The target is gamma-glutamylcyclotransferase from Alphaproteobacteria.

Target sequence: MSGAEQFLFACGSFQKEAVQERVFGHRLSGKPDALVGYRREPFVQPSTDASERVDGMVFRVTDADLAAADAYEPPNYRRSVVKTASGVLAWVYLRQI

Starting minibinder sequence: MTEEEYKELEKLLEKAEKIDKEFKKLVRIAIAKYKKGELSKDFLNKVFDAQMALQNVIDDMLETPDDYRKRKREEGEGGNN

The predicted pose of the binder on its target:
């Protein structure tokens, strides 16, 4: 299991400290960021309007944190790497079906 | 929130988390059946909506006592000094 530092973009549940404590066992360290060219509704997805954006947070995470997040997310979601507005390569959970 | 109310909420949260774990298994089964043509997309979407609603309930249960939990941790830490 790799211990390499990675990043997670969240605009929902994982922004909540109570959720972080329960799912990861600790609070996450994060900064405001965004996904440009994405829309939030009905679920986070690429938009045909390049000016649309989804605001959220980028959190520093470990592989163990990502494994816990994988277990928490609904089974129809998968994580993909996306470049955020600030230029960070971060994992994002996106609905697949 | 009283101590008793907190304890009751934690018991309910534990039950909800067990239900959530089992429901995720059902979601995986529903996805597999859909891919085999054995389940409609409309029904699969209802299964997804139910999973998301359950997750929202759990998130709310986690946040409801958050202020209470923070105060108790702070009281415990201060009491040691």
């Amino acid at each position: 299991m790799s211990g390499a530092e990675q990043f997670l973009f969240a605009c929902g549940s994982f922004q909540k400290e109570a959720v972080q404590e329960r799912v990861f066992g600790h609070r996450l360290s994060g900064k405001p960021d965004a996904l440009v060219g994405y829309r939030r509704e009905p679920f986070v997805q690429p938009s045909t309007d390049a000016s649309e954006r989804v605001d959220g947070m980028v959190f520093r995470v470990t592989d163990a944190d990502l494994a816990a997040a994988d277990a928490y997310e609904p089974p129809n979601y998968r994580r993909s790497v996306v470049k955020t507005a600030s230029g960070v390569l971060a994992w994002v959970y996106l609905r697949q079906i | 929130m009283t101590e008793e109310e907190y304890k009751e909420l934690e018991k309910l949260l534990e039950k909800a988390e067990k239900i959530d774990k089992e429901f995720k298994k059902l979601v995986r089964i529903a996805i597999a059946k859909y891919k085999k043509g054995e389940l409609s997309k409309d029904f699969l979407n209802k299964v997804f909506d139910a999973q998301m609603a359950l997750q929202n309930v759990i998130d709310d249960m986690l946040e409801t006592p958050d202020d209470y939990r923070k105060r108790k941790r702070e009281e415990g830490e201060g009491g040691n000094n």

All structures and binding outcomes here come from computation, and none has been measured.

## Variant 1

Does the variant with E10->S, E17->N, V27->I and E63->Q lose affinity for the target?

Prediction: Yes, a great deal is lost.

In the starting binder, E10 and E17 on helix 1 form salt bridges with target R22, V27 rests against target P75, and E63 on helix 2 pairs with target K16. The variant cannot be placed reliably, so its contacts are unknown. Removing three charges that complement the target is a plausible cause, though no change is tested alone. The starting binder remains the working design.

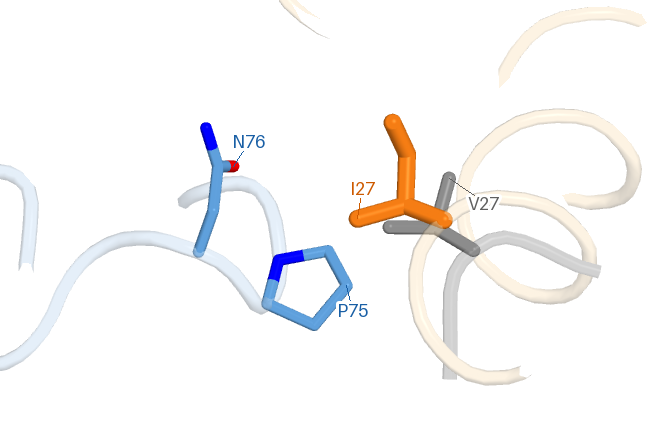
V27->I near target P75 and N76, with the old side chain in gray, the new one in orange and target residues in blue. Throughout, dashed lines are the polar contacts of just the one model drawn; the text counts only contacts that most of the models share.

## Variant 2

How do E17->K, K41->Q, M52->A and D66->E together affect the bound state?

Prediction: It is strongly destabilised.

Binder K17 puts a positive charge beside target R22 where a salt bridge used to be, and binder E10 loses its bridge too. On helix 2, A52 gives up methionine's contact with target Y77, E66 only grazes target A18, and position 41 stays marginal. Charge repulsion and lost packing may both contribute. None of these changes is kept.

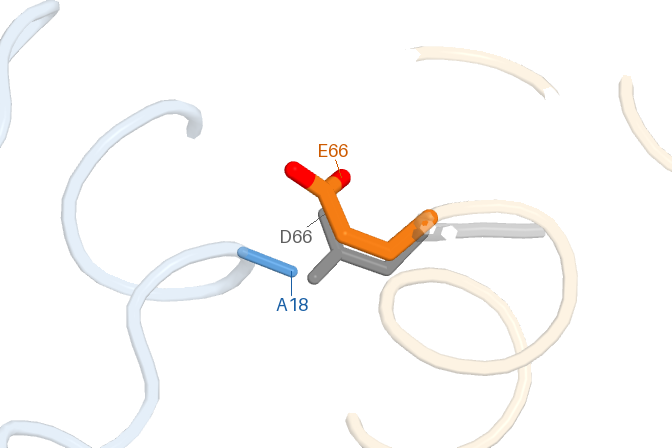
D66->E beside target A18.

## Variant 3

What effect does G78->D have on affinity?

Prediction: No discernible effect.

Position 78 lies near the binder's C-terminus, where neither glycine nor aspartate makes lasting contact with the target. The added charge seems too remote to matter, and G78 stays.

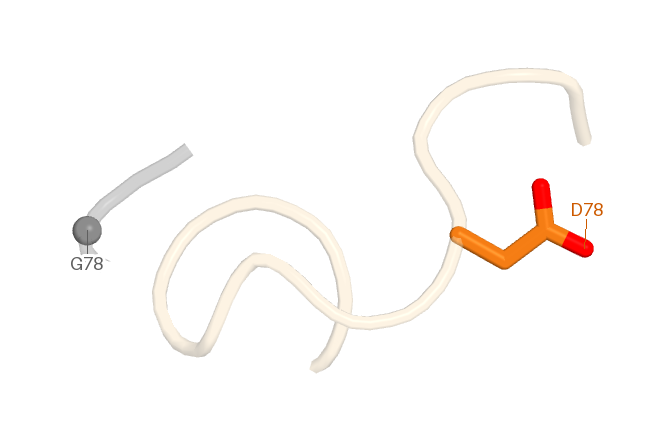
G78->D, with the old binder laid onto the new pose and no target residue close enough to draw.

## Variant 4

Should K24->I be a priority when choosing binders to make?

Prediction: No, binding falls.

Binder K24, on helix 1, lies against target Y72 and P75 and hydrogen-bonds to the Y72 backbone. Isoleucine keeps only the P75 contact. Binder D60 gains a salt bridge to target K16, while binder E10 loses its bridge to R22. The site appears to need lysine's reach and hydrogen-bonding tip, so K24 stays.

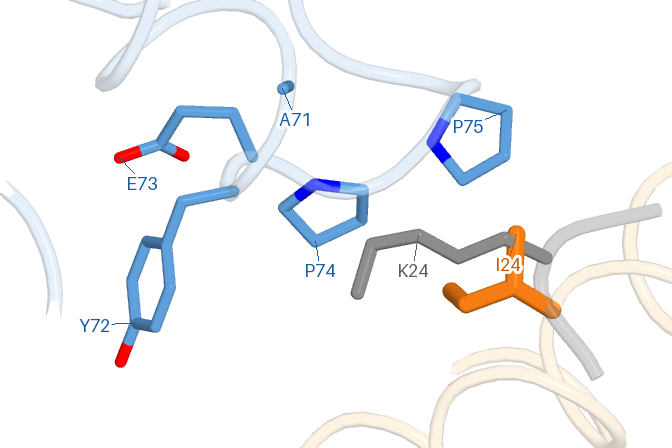
K24->I beside target residues A71 to P75.

## Variant 5

Does Q55->M help, hurt or make no difference?

Prediction: It helps.

Binder Q55, on helix 2, touches target Y72 and hydrogen-bonds to its backbone. Methionine gives up that bond but lies along target Y72, E73 and P74, while binder M52 shifts from target Y77 to P74. A flexible nonpolar chain probably suits the tyrosine and proline rings well enough to outweigh the lost bond. M55 enters the working design.

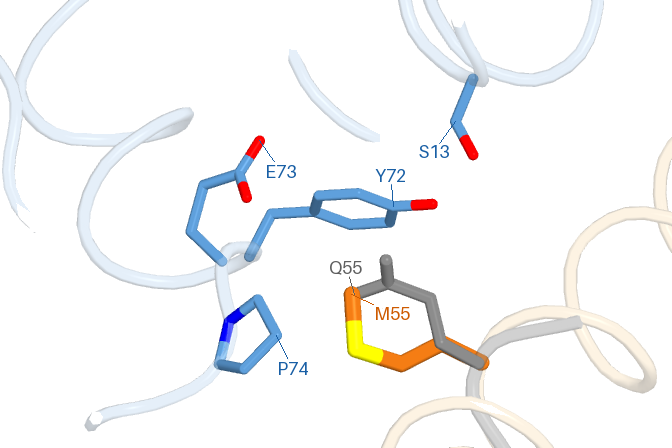
Q55->M among target S13, Y72, E73 and P74.

## Variant 6

Does the D59->E variant bind more tightly than the working design?

Prediction: No, about as tightly.

Binder D59, on helix 2, hydrogen-bonds to target S13 and Y72 and touches V19. The longer glutamate keeps all this, adding a salt bridge to target K16 and packing against Y72. However, binder M52 loses target P74 and M55 loses E73, so gains and losses may cancel. D59 stays.

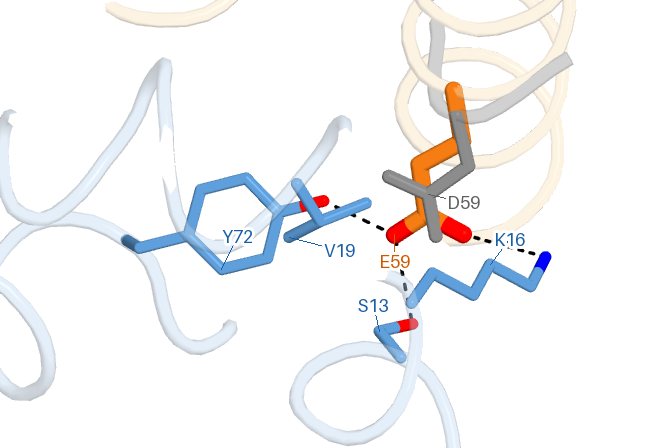
D59->E among target S13, K16, V19 and Y72.

## Variant 7

Does the K41->L variant lose affinity?

Prediction: No, affinity is preserved.

Neither lysine nor leucine at this helix 2 position holds a persistent contact with the target. A nonpolar side chain presumably gains little without a surface to bury against. K41 stays.

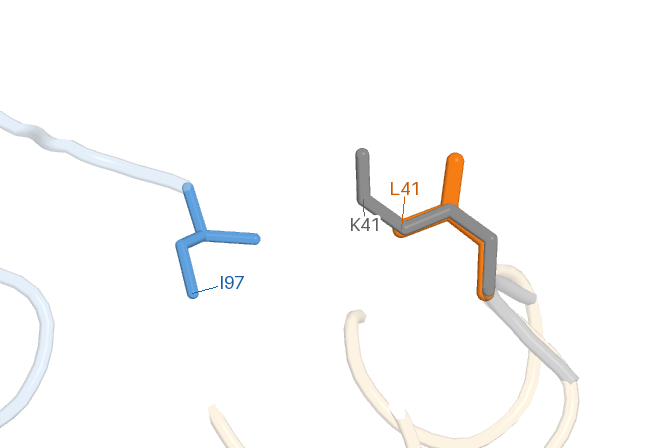
K41->L near target I97.

## Variant 8

How would you characterise the impact of Q51->R on the bound state?

Prediction: The bound state is greatly destabilised.

Binder Q51, on helix 2, sits against target P74. With arginine there, the model finds no dependable binding arrangement, so no new contacts can be read. A longer, charged side chain may be hard to accommodate against this proline-rich loop. Q51 stays.

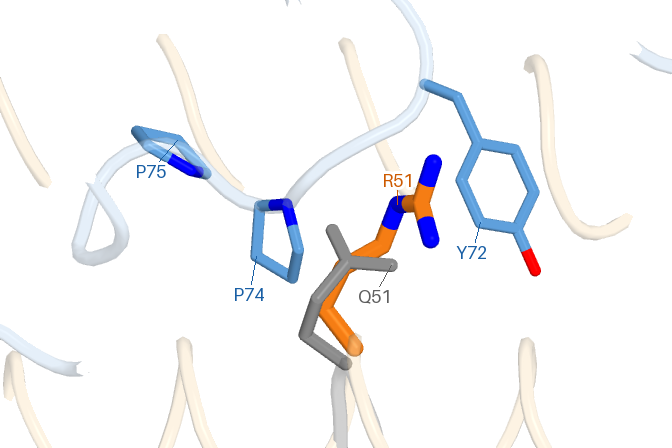
Q51->R near target Y72, P74 and P75.

## Variant 9

What does V27->I, on its own, do to affinity?

Prediction: Affinity decreases.

Both side chains touch target P75 from helix 1, but with isoleucine, binder M52 loses target P74 and M55 loses E73. The extra carbon may nudge the loop away from helix 2. That explanation is tentative, since the same contacts vanish at no net cost in variant 6. V27 stays.

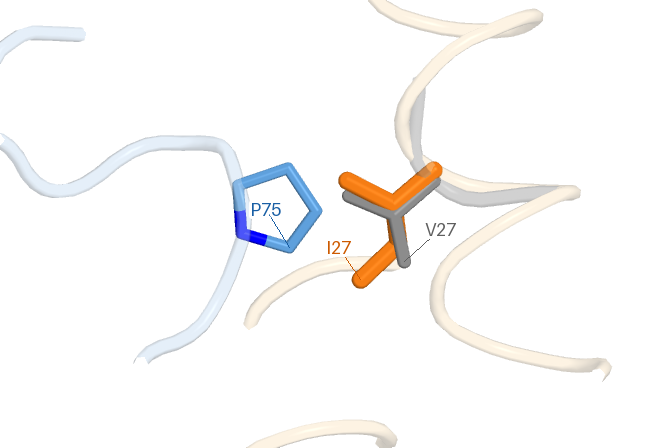
V27->I beside target P75.

## Variant 10

Is there a reason to prioritise M52->L?

Prediction: No particular reason, as binding is essentially unchanged.

Binder M52 rests against target P74, whereas the shorter, branched leucine only brushes it. Close packing from this position therefore seems dispensable. M52 stays.

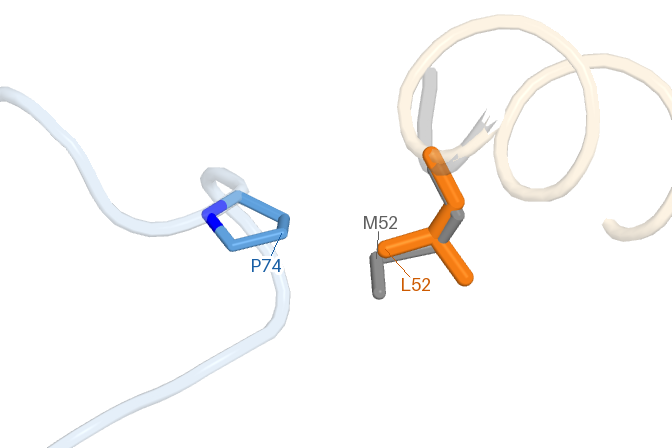
M52->L beside target P74.

## Variant 11

Is D66->Y helpful, harmful or neutral?

Prediction: Helpful.

In the working design, D66 on helix 2 places a negative charge near target E17. Tyrosine removes that charge, hydrogen-bonds to the same glutamate and lies across target E17, A18 and E21. Binder L62 also gains contact with target A18, though binder E63 loses its packing against K16. The gain probably reflects both relieved repulsion and a broad ring covering the target helix. Y66 joins M55 in the working design.

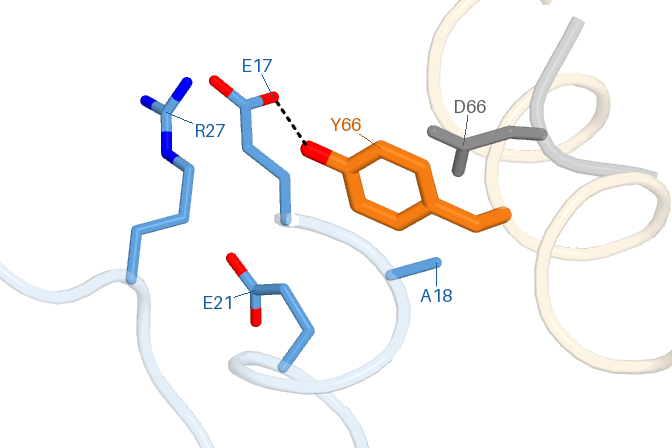
D66->Y among target E17, A18, E21 and R27.

## Variant 12

Does the variant with K24->E, V27->F, R28->W and N45->V bind more tightly than the working design?

Prediction: No, far less tightly.

In the working design, K24, V27 and R28 all meet target P75, K24 bonds to the target Y72 backbone, and N45 on helix 2 hydrogen-bonds to target R95. The variant's placement is too uncertain to reveal contacts. Glutamate and valine cannot make those side-chain bonds, and two large rings may crowd P75, but the effects cannot be separated. All four changes are dropped.

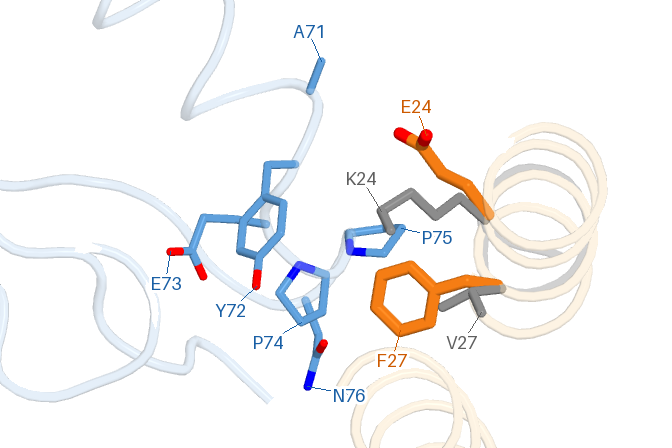
K24->E and V27->F near target A71 to N76, with the variant laid onto the earlier design's pose.

## Variant 13

With M55 and Y66 in place, does the K24->I variant lose affinity?

Prediction: Yes, affinity is lost.

The hydrogen bond to the target Y72 backbone disappears again, and isoleucine now scarcely reaches P75. Binder E10 and L13 lose target R22, although binder E63 gains a salt bridge to K16. A second loss in a different background supports the inference that this site needs a long hydrogen-bond donor. K24 stays.

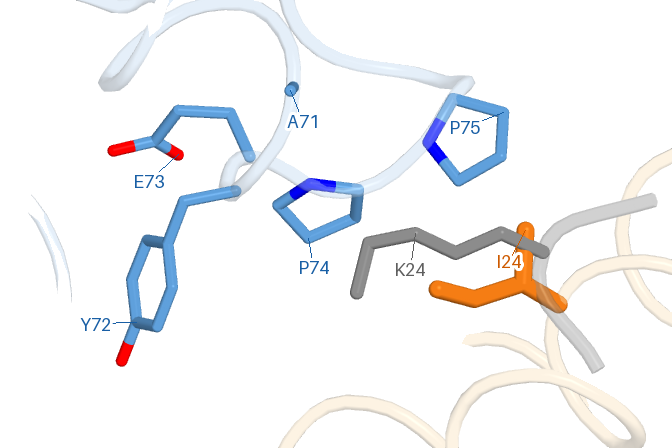
K24->I alongside target Y72, P75 and their neighbours.

## Variant 14

How does D59->E affect the bound state now that Y66 is present?

Prediction: Its stability is essentially unaltered.

Glutamate preserves the hydrogen bonds to target S13 and Y72 and the contact with V19. It again adds packing against Y72, this time without a bridge to K16. Either length of acid appears to serve, and D59 stays.

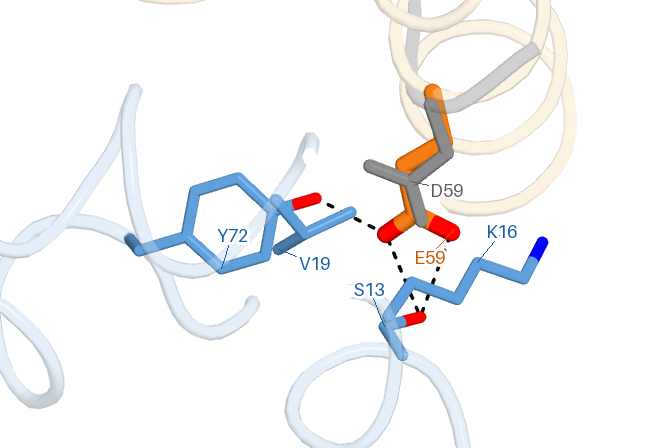
D59->E with target S13, K16, V19 and Y72.

## Variant 15

What is the combined effect of F23->M, D59->E, L62->I and P65->L on affinity?

Prediction: Affinity increases.

Binder E59 keeps the bonds to target S13 and Y72. On the same helix, I62 retains leucine's contacts with target A18 and R22 but loses V19. Binder E63 gains a salt bridge to target K16, and binder R69 no longer sits near the like-charged R22.

Positions 23 and 65 make no sustained target contact before or after, though replacing a proline could steady helix 2. D59->E alone is neutral in the predictions, and the gain cannot be assigned to any one change. All four enter the working design.

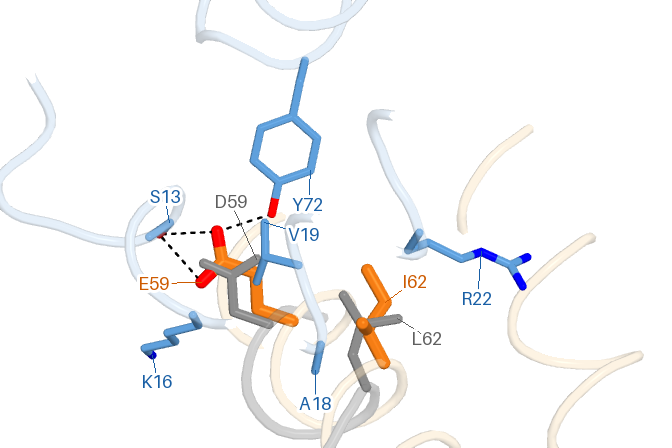
D59->E and L62->I among target S13, K16, A18, V19, R22 and Y72.

## Variant 16

Should a binder with E14->L, K24->R, R28->K and E59->G be prioritised?

Prediction: No, binding falls.

On helix 1, R24 hydrogen-bonds to the backbone of target A71, Y72 and E73, K28 keeps the P75 contact, and position 14 still only skims target R22. On helix 2, G59 forfeits the bonds to target S13 and Y72 and the contact with V19. That loss, with glycine's tendency to loosen helices, is a likely cause, though it is not isolated. The changes are not kept.

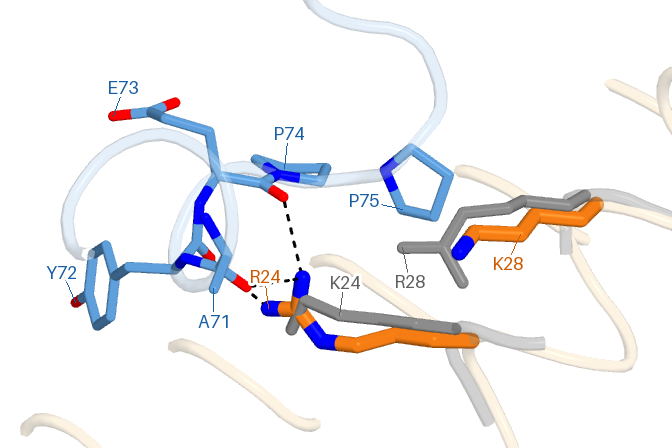
K24->R and R28->K beside target residues A71 to P75.

## What the target wants

The best design overall is variant 15, carrying F23->M, Q55->M, D59->E, L62->I, P65->L and D66->Y. It is predicted to bind far better than the starting binder, with a confidently modelled interface.

Final sequence: MTEEEYKELEKLLEKAEKIDKEMKKLVRIAIAKYKKGELSKDFLNKVFDAQMALMNVIEDMIETLYDYRKRKREEGEGGNN

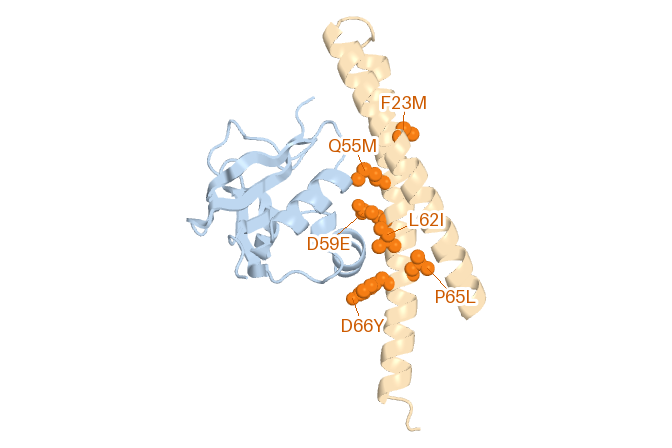
The final complex, with the target in pale blue, the binder in pale orange and side chains that differ from the start as orange spheres.

Around the target's Y72 to N76 stretch, the predictions favour well-fitted packing and a backbone hydrogen bond. Binder K24 supplies the bond, valine suits position 27, and methionine at 55 covers target Y72 and P74. Binder R28, I31 and F48 complete the contact with target P75, N76 and I97, while position 52 accepts methionine or leucine.

Along the target's S13 to R22 stretch, they favour matched charges and hydrogen bonds. Either acid at binder position 59 engages target S13 and Y72, binder E17 pairs with R22, and binder E63 pairs with K16. Binder L13 and I62 add nonpolar contact with R22, and tyrosine at 66 is preferred to aspartate beside target E17.

The predictions argue against isoleucine at binder position 24 or 27 and especially arginine at 51. With less certainty, because these come only in combinations, they also discourage removing the acids at 10, 17, 59 and 63 or putting large rings at 27 and 28. The single changes tried at the outlying positions 41 and 78 bring no predicted benefit.